A lone tryptophan lies among isoleucine and methionine side chains on one helical stretch of the target, a Nif11 domain-containing protein from Spirochaetota. The site continued across a second helical stretch and a loop bearing an aspartate, and the binder was an antibody Fv.

Target sequence: MNNAKDFITKIQTDSSFRISLYEYDKKNDLFDFLKESGYSFTEIELENTLNQMLTRCQYQEIGEQLETIKIWWNMLLM

Starting Fv: VH: EVQLVESGGGLVQPGGSLRLSCAASGFTFSEYAMSWVRQAPGKGLEWVANIKAKRGKKYYLDSLKGRFTISRDNAKNSLYLQMNSLRAEDTAVYYCARIDEELLNPLVPWGQGTLVTVSS VL: DIQMTQSPSSLSASVGDRVTITCRASQGIQMGVAWYQQKPGKAPKLLLYAASFLHSGVPSRFSGSGSGTDFTLTISSLQPEDFATYYCQQGLIYPYTFGQGTKVEIK

Folding the sequences together gives this model.
Amino acid sequence: MNNAKDFITKIQTDSSFRISLYEYDKKNDLFDFLKESGYSFTEIELENTLNQMLTRCQYQEIGEQLETIKIWWNMLLM
Amino acid sequence: EVQLVESGGGLVQPGGSLRLSCAASGFTFSEYAMSWVRQAPGKGLEWVANIKAKRGKKYYLDSLKGRFTISRDNAKNSLYLQMNSLRAEDTAVYYCARIDEELLNPLVPWGQGTLVTVSS
Amino acid sequence: DIQMTQSPSSLSASVGDRVTITCRASQGIQMGVAWYQQKPGKAPKLLLYAASFLHSGVPSRFSGSGSGTDFTLTISSLQPEDFATYYCQQGLIYPYTFGQGTKVEIK
């Protein structure tokens, strides 16, 4: 099972996967897709993982990308 | 250079139909959600419809459902708006616009617009 | 549906003035606001997205702030090319909705 870090890494490295996520308007529908795709994590685990990765980030470009993912996630509706 | 060019506007009688087209160039059209927005003369902006990039899920202003149909042809880099049962209040400039979901859903860029006039 | 209410509806200002336009959402939309400039006979042009991010090529005298329900567009020193109508827009919840517009006119 892929965790929250695996999901974030997939978004960062696979543009086709990232673009497919924009088909979903609601967190619940997105979580259903992610579960079917082999991911297992909660919203709290995702948020903690993003914050942890931001704290430890060595590169400005990667930090900006992680902030954008965080904003995107927080703008999705339930 | 990203460009969107609308066509198909014109004068039509109430109850008539019109099909608007939007030709896209300068970007991978099949990767972007698209939108129609209209502006009645001297009035503000009103969202009309969206269509998603891959699965083509469609969203409409509720008052337009059943009369207007958004569609796309990714092979032709084209967006369409079929307008049926037209009324005087549908008179507006119609803009197509690209939705940039990576920038958290702004409309960028917009086409130049095409004028639809519904008049007896 | 989310109503977007802009204030003021119009204003008169001189070149060099600081201009502030506000936009209020009828419910919380986090940072889900874009701002557009429109000149007569032209399509709208994106200025800011996600409340505060400046779109590429937009002059730095434009800035945005806000989160939740209250959002502000500021022009720090008004230029002759800035006389236009400005719209806020939310793209978080369908239907997408625009503010009614703020016309900025020369004094």

Residues were numbered sequentially along each chain, and antibody residues are marked VH or VL. All structures were computed, and all effects were predictions made at their interfaces, with nothing measured.

Initially, CDR-H2 faced the target's Y22, E23 and D25, CDR-H3 reached from R18 to I71, W72 and M75, and the VL loops lay along I71, N74, M75 and L77. Each step mutated the best design so far, called the template, and was compared with it.

## Step 1: VH K54L and VL Q30L

VH K54, in CDR-H2, lay against the target's E23 and hydrogen-bonded to it through the backbone. VL Q30, in CDR-L1, rested on the target's N74 and bonded to its backbone. With both changed to leucine, the design ranked about the same, and the template stood. VH L54 kept its backbone bond and added the target's I19 and S20, while VL L30 reached M75 but lost the bond to N74. These changes may have offset each other.

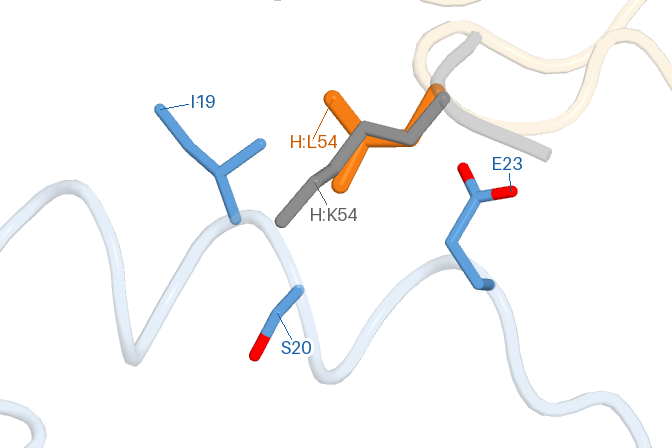
VH K54L beside the target's I19, S20 and E23, with the old side chain gray, the new one orange and the target's residues blue. Each close-up shows one of several predicted models, with close polar atoms joined by dashes; the text counts only contacts that most of the models share.

## Step 2: VH K52S

VH K52, in CDR-H2, formed a salt bridge with the target's D25 and a hydrogen bond to the backbone of Y22. The predicted effect of serine was negative, and it was not kept. VH S52 bonded to the target's E23 instead. Short and uncharged, it probably could not compensate for the lysine's lost interactions.

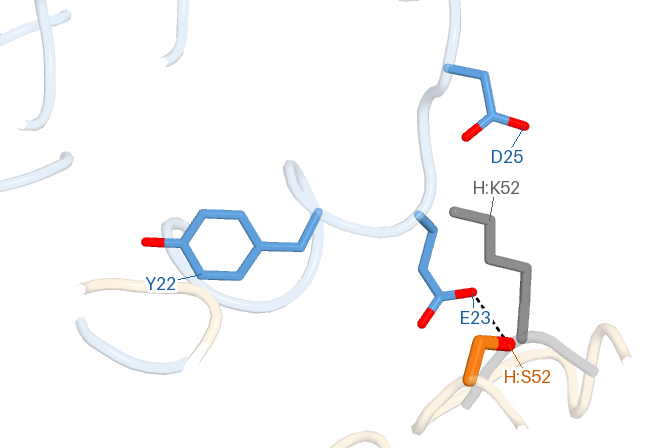
VH K52S with the target's Y22, E23 and D25.

## Step 3: VH K54L and VL L92F

The mutation of VH K54, the neighbor of the target's E23, was now paired with one in CDR-L3, where VL L92 touched the target's M75. This design ranked better and became the template. VH L54 again covered the target's I19, S20 and E23, and VL F92 spanned both M75 and L77. Elsewhere, VL F53 reached the target's T68. Broader nonpolar contact was a plausible cause, though neither mutation was tested alone.

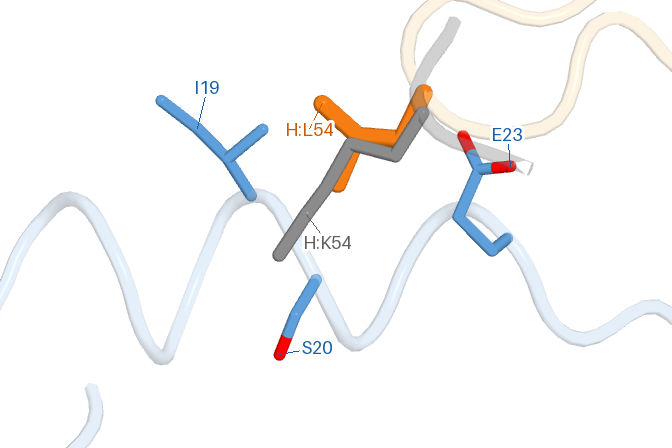
VH K54L with the target's I19, S20 and E23.

## Step 4: VH E101Y

VH E101, in CDR-H3, leaned against the target's Y22. Tyrosine here was expected to hurt and was discarded. It added contact with the target's I19 and a backbone hydrogen bond to Y22, but VH K57 lost a salt bridge with the target's D25, and VL F53 left T68. The bulky ring may have shifted the fit at the expense of other loops.

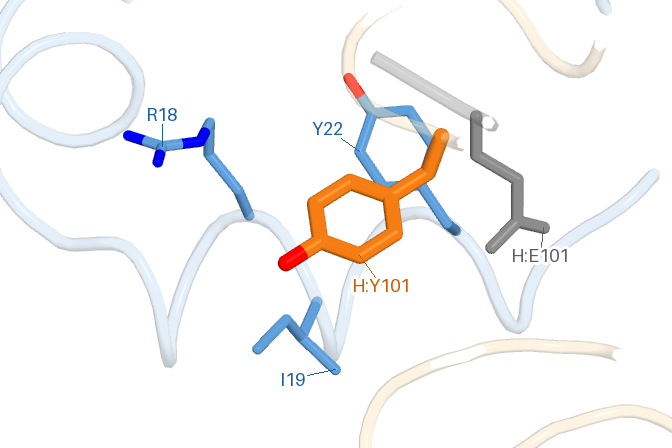
VH E101Y with the target's R18, I19 and Y22.

## Step 5: VH P106A

VH P106 lay in CDR-H3 without persistent contact with the target. Alanine had a positive predicted effect and was carried forward. It made no lasting contact either, so the contacts did not explain the gain. Removing proline's backbone constraint may have let the loop settle more favorably.

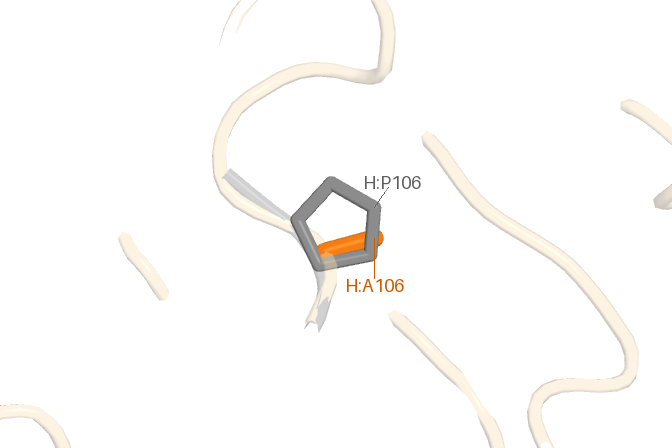
VH P106A, with no target residue close enough to be drawn.

## Step 6: VH E102Q and VL G91V

VH E102, in CDR-H3, touched the target's R18 and Y22 and formed a salt bridge with R18. VL G91, in CDR-L3, only grazed the target's M75. Together the mutations were expected to help, and both entered the template. VH Q102 retained only its packing against R18, VL V91 remained at the fringe of M75, and VH L104 lost touch with that methionine. The contacts offered no clear reason for the gain, which could not be assigned to either mutation, but the R18 salt bridge appeared dispensable in this combination.

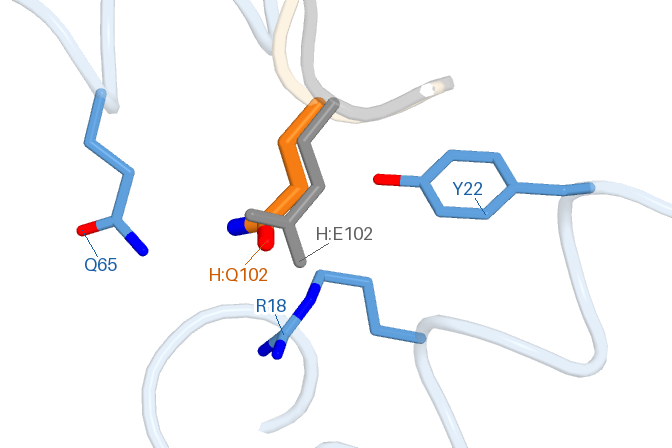
VH E102Q with the target's R18, Y22 and Q65.

## Step 7: VH R55L

VH R55, in CDR-H2, lay against the target's E23 and bonded to it through the backbone. Leucine left the ranking essentially unchanged and was not adopted. Both interactions survived, suggesting that they did not depend on arginine's charge.

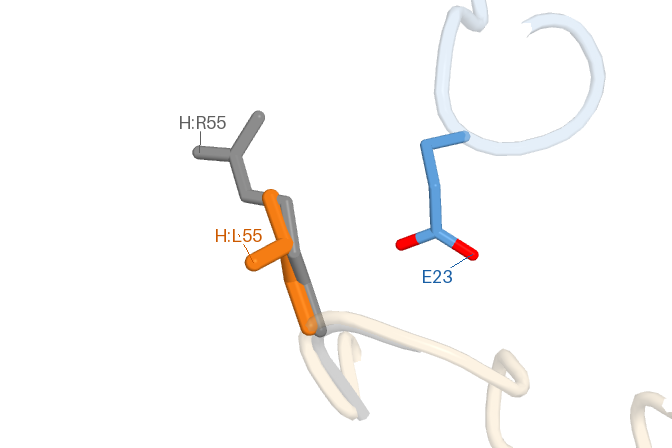
VH R55L with the target's E23.

## Step 8: VH A53P and VL F92L

VH A53, in CDR-H2, had only marginal contact with the target's E23, while VL F92 covered M75 and L77. Introducing proline and restoring leucine had a neutral predicted effect, so the template stayed. VH P53 remained peripheral, VL L92 lost the target's L77, and VH K52 gained a bond to the backbone of E23. Either phenylalanine mattered little here or the proline compensated for its loss.

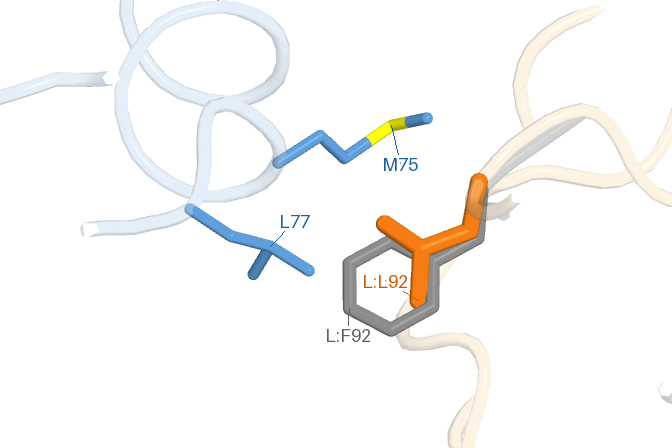
VL F92L with the target's M75 and L77.

## Step 9: VH E31D and VH V108L

VH E31, in CDR-H1, rested on the target's I19, and VH V108, in CDR-H3, had no stable contact. The pair was expected neither to help nor to hurt, and was left behind. VH D31 still reached I19 and VH L108 stayed clear of the target, as might be expected of conservative mutations.

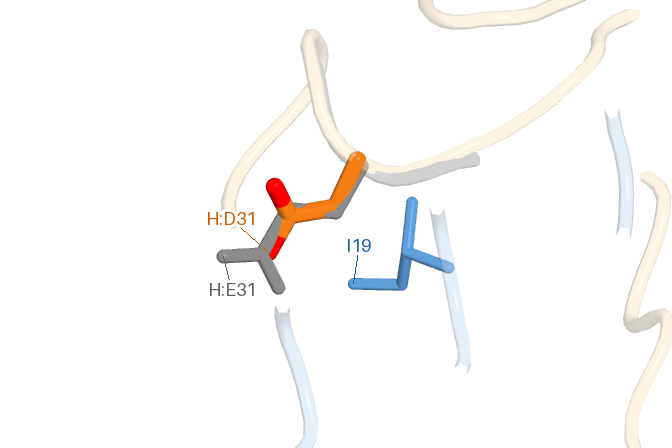
VH E31D with the target's I19.

## Step 10: VH Y59F and VL G32K

VH Y59, in CDR-H2, lay against the target's D25 and hydrogen-bonded to it. VL G32, in CDR-L1, just brushed the target's M75. The double mutant ranked far worse and was rejected. Without the hydroxyl, VH F59 had no lasting target contact. VL K32 pressed against the target's I71 and M75, while VL F53 lost I71 and VL Q30 lost M75. The missing bond to D25, a charge crowded into a nonpolar patch, or both could have been responsible.

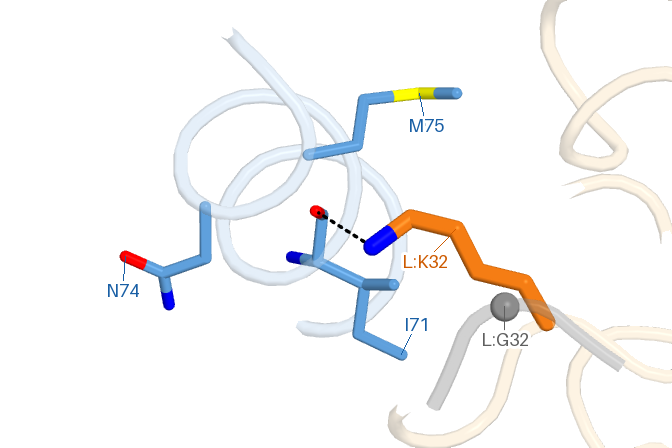
VL G32K with the target's I71, N74 and M75.

## Step 11: VH L54I and VH E101Y

VH L54 covered the target's I19, S20 and E23, and VH E101 touched Y22. With isoleucine and tyrosine in their places, the predicted effect was negative, and neither was retained. VH I54 held only E23, and VH Y101 touched only Y22. Tyrosine had already ranked worse alone, making it the likelier cause, although reduced coverage at VH 54 may have contributed.

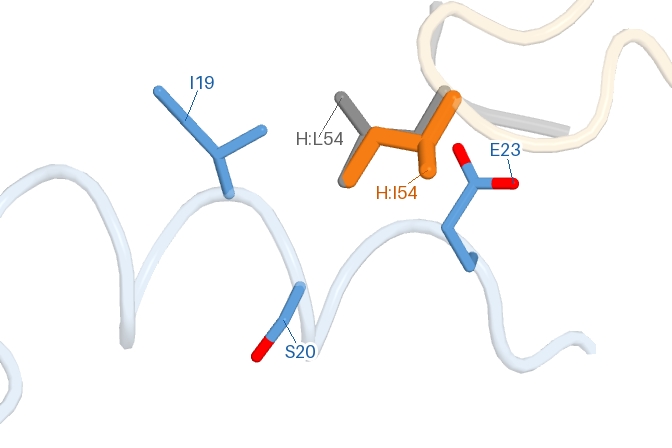
VH L54I with the target's I19, S20 and E23.

## Step 12: VH L104R and VL Q30K

VH L104, in CDR-H3, nestled against the target's T68, I71 and W72. VL Q30 bonded to the backbone of the target's N74 and touched M75. These mutations were expected to hurt greatly, and the template was kept. VH R104 retained only I71, while VL K30 kept its hydrogen bond but came close to the target's K27, a like charge. The salt bridge from VH K57 to the target's D25 also disappeared. A charge on the hydrophobic patch and repulsion near K27 were both plausible, inseparable causes.

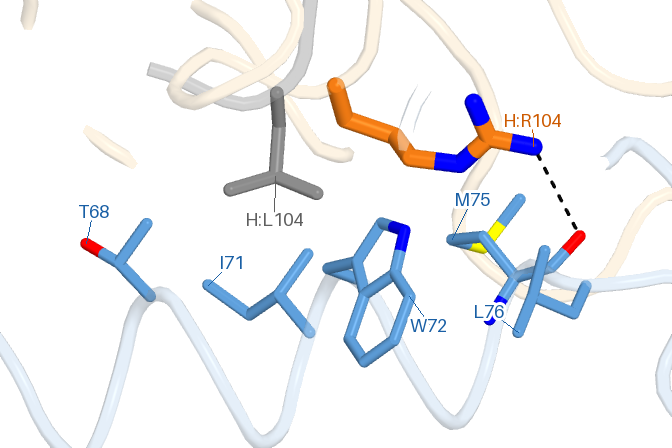
VH L104R with the target's T68, I71, W72, M75 and L76.

## Step 13: VH K52L

In this template VH K52 touched the target's E23, besides bonding to Y22 and pairing with D25. Leucine had a strongly negative predicted effect and was dropped. Only the E23 contact remained, and VH Y59 lost its own bond to D25. Since both a small polar and a larger nonpolar replacement had ranked worse, lysine's charge and reach probably anchored this region.

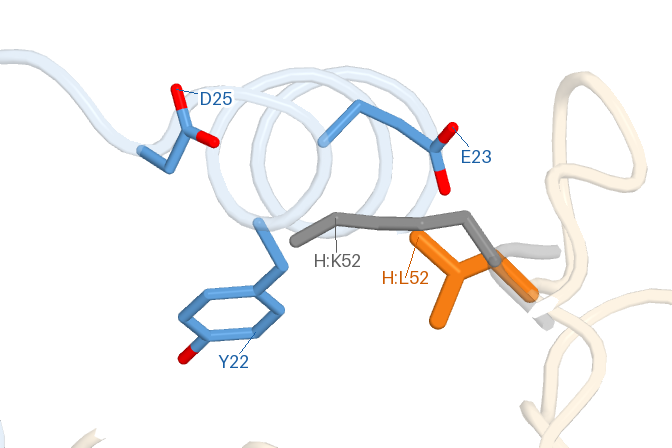
VH K52L with the target's Y22, E23 and D25.

## Step 14: VH L54I and VH L104V

VH L54 lay over the target's I19, S20 and E23, and VH L104 over T68, I71 and W72. The design with isoleucine and valine ranked level with the template and did not replace it. VH I54 kept I19 and E23, and VH V104 exchanged W72 for M75. Both positions seemed to tolerate a change of shape while remaining nonpolar, which further implicated the tyrosine in step 11.

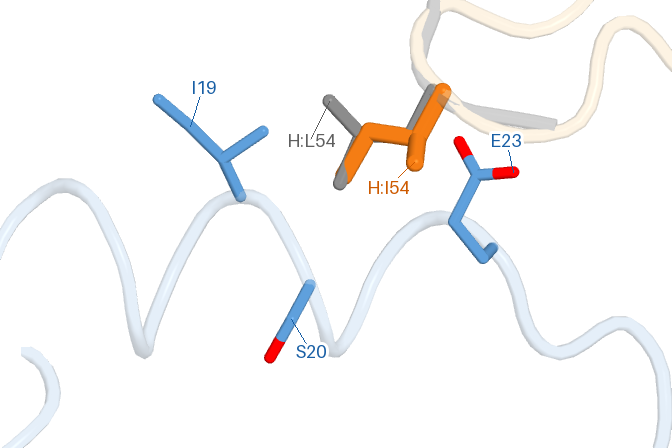
VH L54I with the target's I19, S20 and E23.

## Step 15: VH A53D and VH L54T

VH A53 sat at the edge of the target's E23, next to VH L54 and its contacts with I19, S20 and E23. The mutant ranked worse and was set aside. VH D53 placed a negative charge near E23, and VH T54 hydrogen-bonded to that glutamate but gave up the leucine's packing. Repulsion, lost nonpolar contact or both may have accounted for the decline.

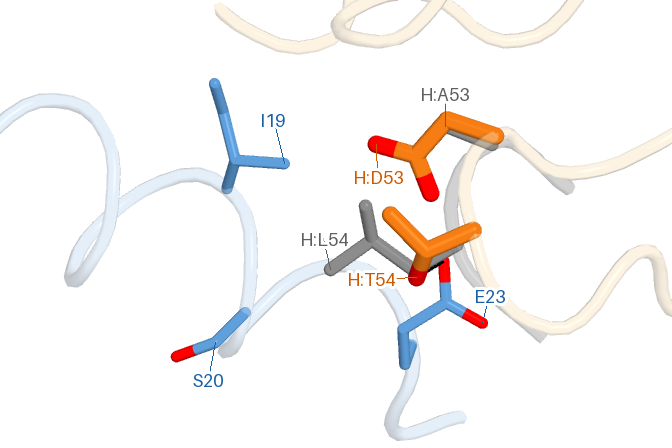
VH L54T and VH A53D with the target's I19, S20 and E23.

## Step 16: VH L54M

VH L54, with its side chain across the target's I19, S20 and E23, was mutated alone to methionine. The predicted effect was negligible, and leucine stayed. VH M54 lost I19 but preserved S20, E23 and the backbone bond, so another sizeable nonpolar side chain apparently served about as well.

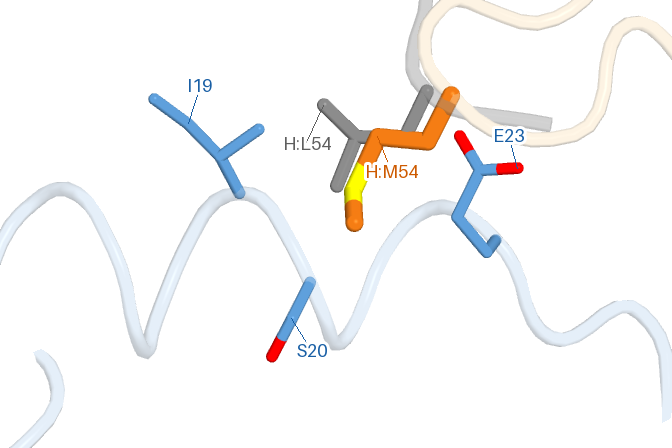
VH L54M with the target's I19, S20 and E23.

## What the predictions favored

The best design came from step 6 and carried VH K54L, E102Q and P106A with VL G91V and L92F. It ranked far better than the start, and its interface was predicted with confidence.

Final Fv: VH: EVQLVESGGGLVQPGGSLRLSCAASGFTFSEYAMSWVRQAPGKGLEWVANIKALRGKKYYLDSLKGRFTISRDNAKNSLYLQMNSLRAEDTAVYYCARIDEQLLNALVPWGQGTLVTVSS VL: DIQMTQSPSSLSASVGDRVTITCRASQGIQMGVAWYQQKPGKAPKLLLYAASFLHSGVPSRFSGSGSGTDFTLTISSLQPEDFATYYCQQVFIYPYTFGQGTKVEIK

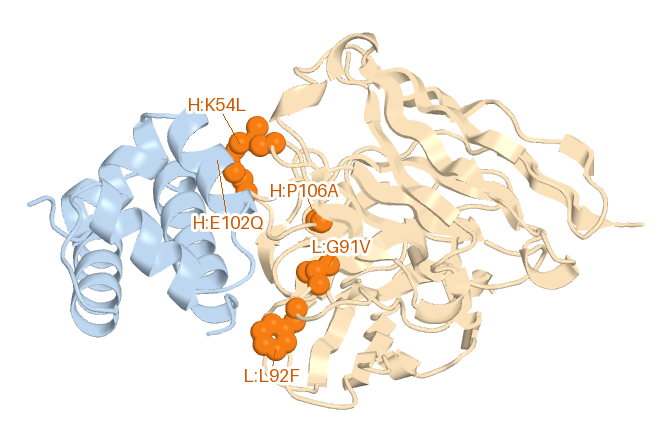
The whole final complex, with the target pale blue, the binder pale orange and the side chains that differ from the start as orange spheres.

The predictions most clearly favored lysine at VH 52, pairing with the target's D25 and bonding to the backbone of Y22. VH K57 and the hydroxyl of VH Y59 also engaged D25, though neither was tested alone. Nearby, the backbone of VH 54 and 55 held the target's E23, with leucine, isoleucine or methionine acceptable at VH 54.

Around the target's I71, W72, M75 and L77, the predictions favored nonpolar side chains: leucine or valine at VH 104 and phenylalanine or leucine at VL 92, supported by VL M31, F53 and I93. Alanine was preferred to proline at VH 106, and VH Q102 with VL V91 was favored as a pair.

The predictions argued against replacing VH K52 and against tyrosine at VH 101. With less certainty, because these came from paired mutations, they also disfavored removing the VH Y59 hydroxyl, placing an acid at VH 53 or threonine at VH 54 beside the target's E23, and introducing positive charge at VH 104, VL 30 or VL 32.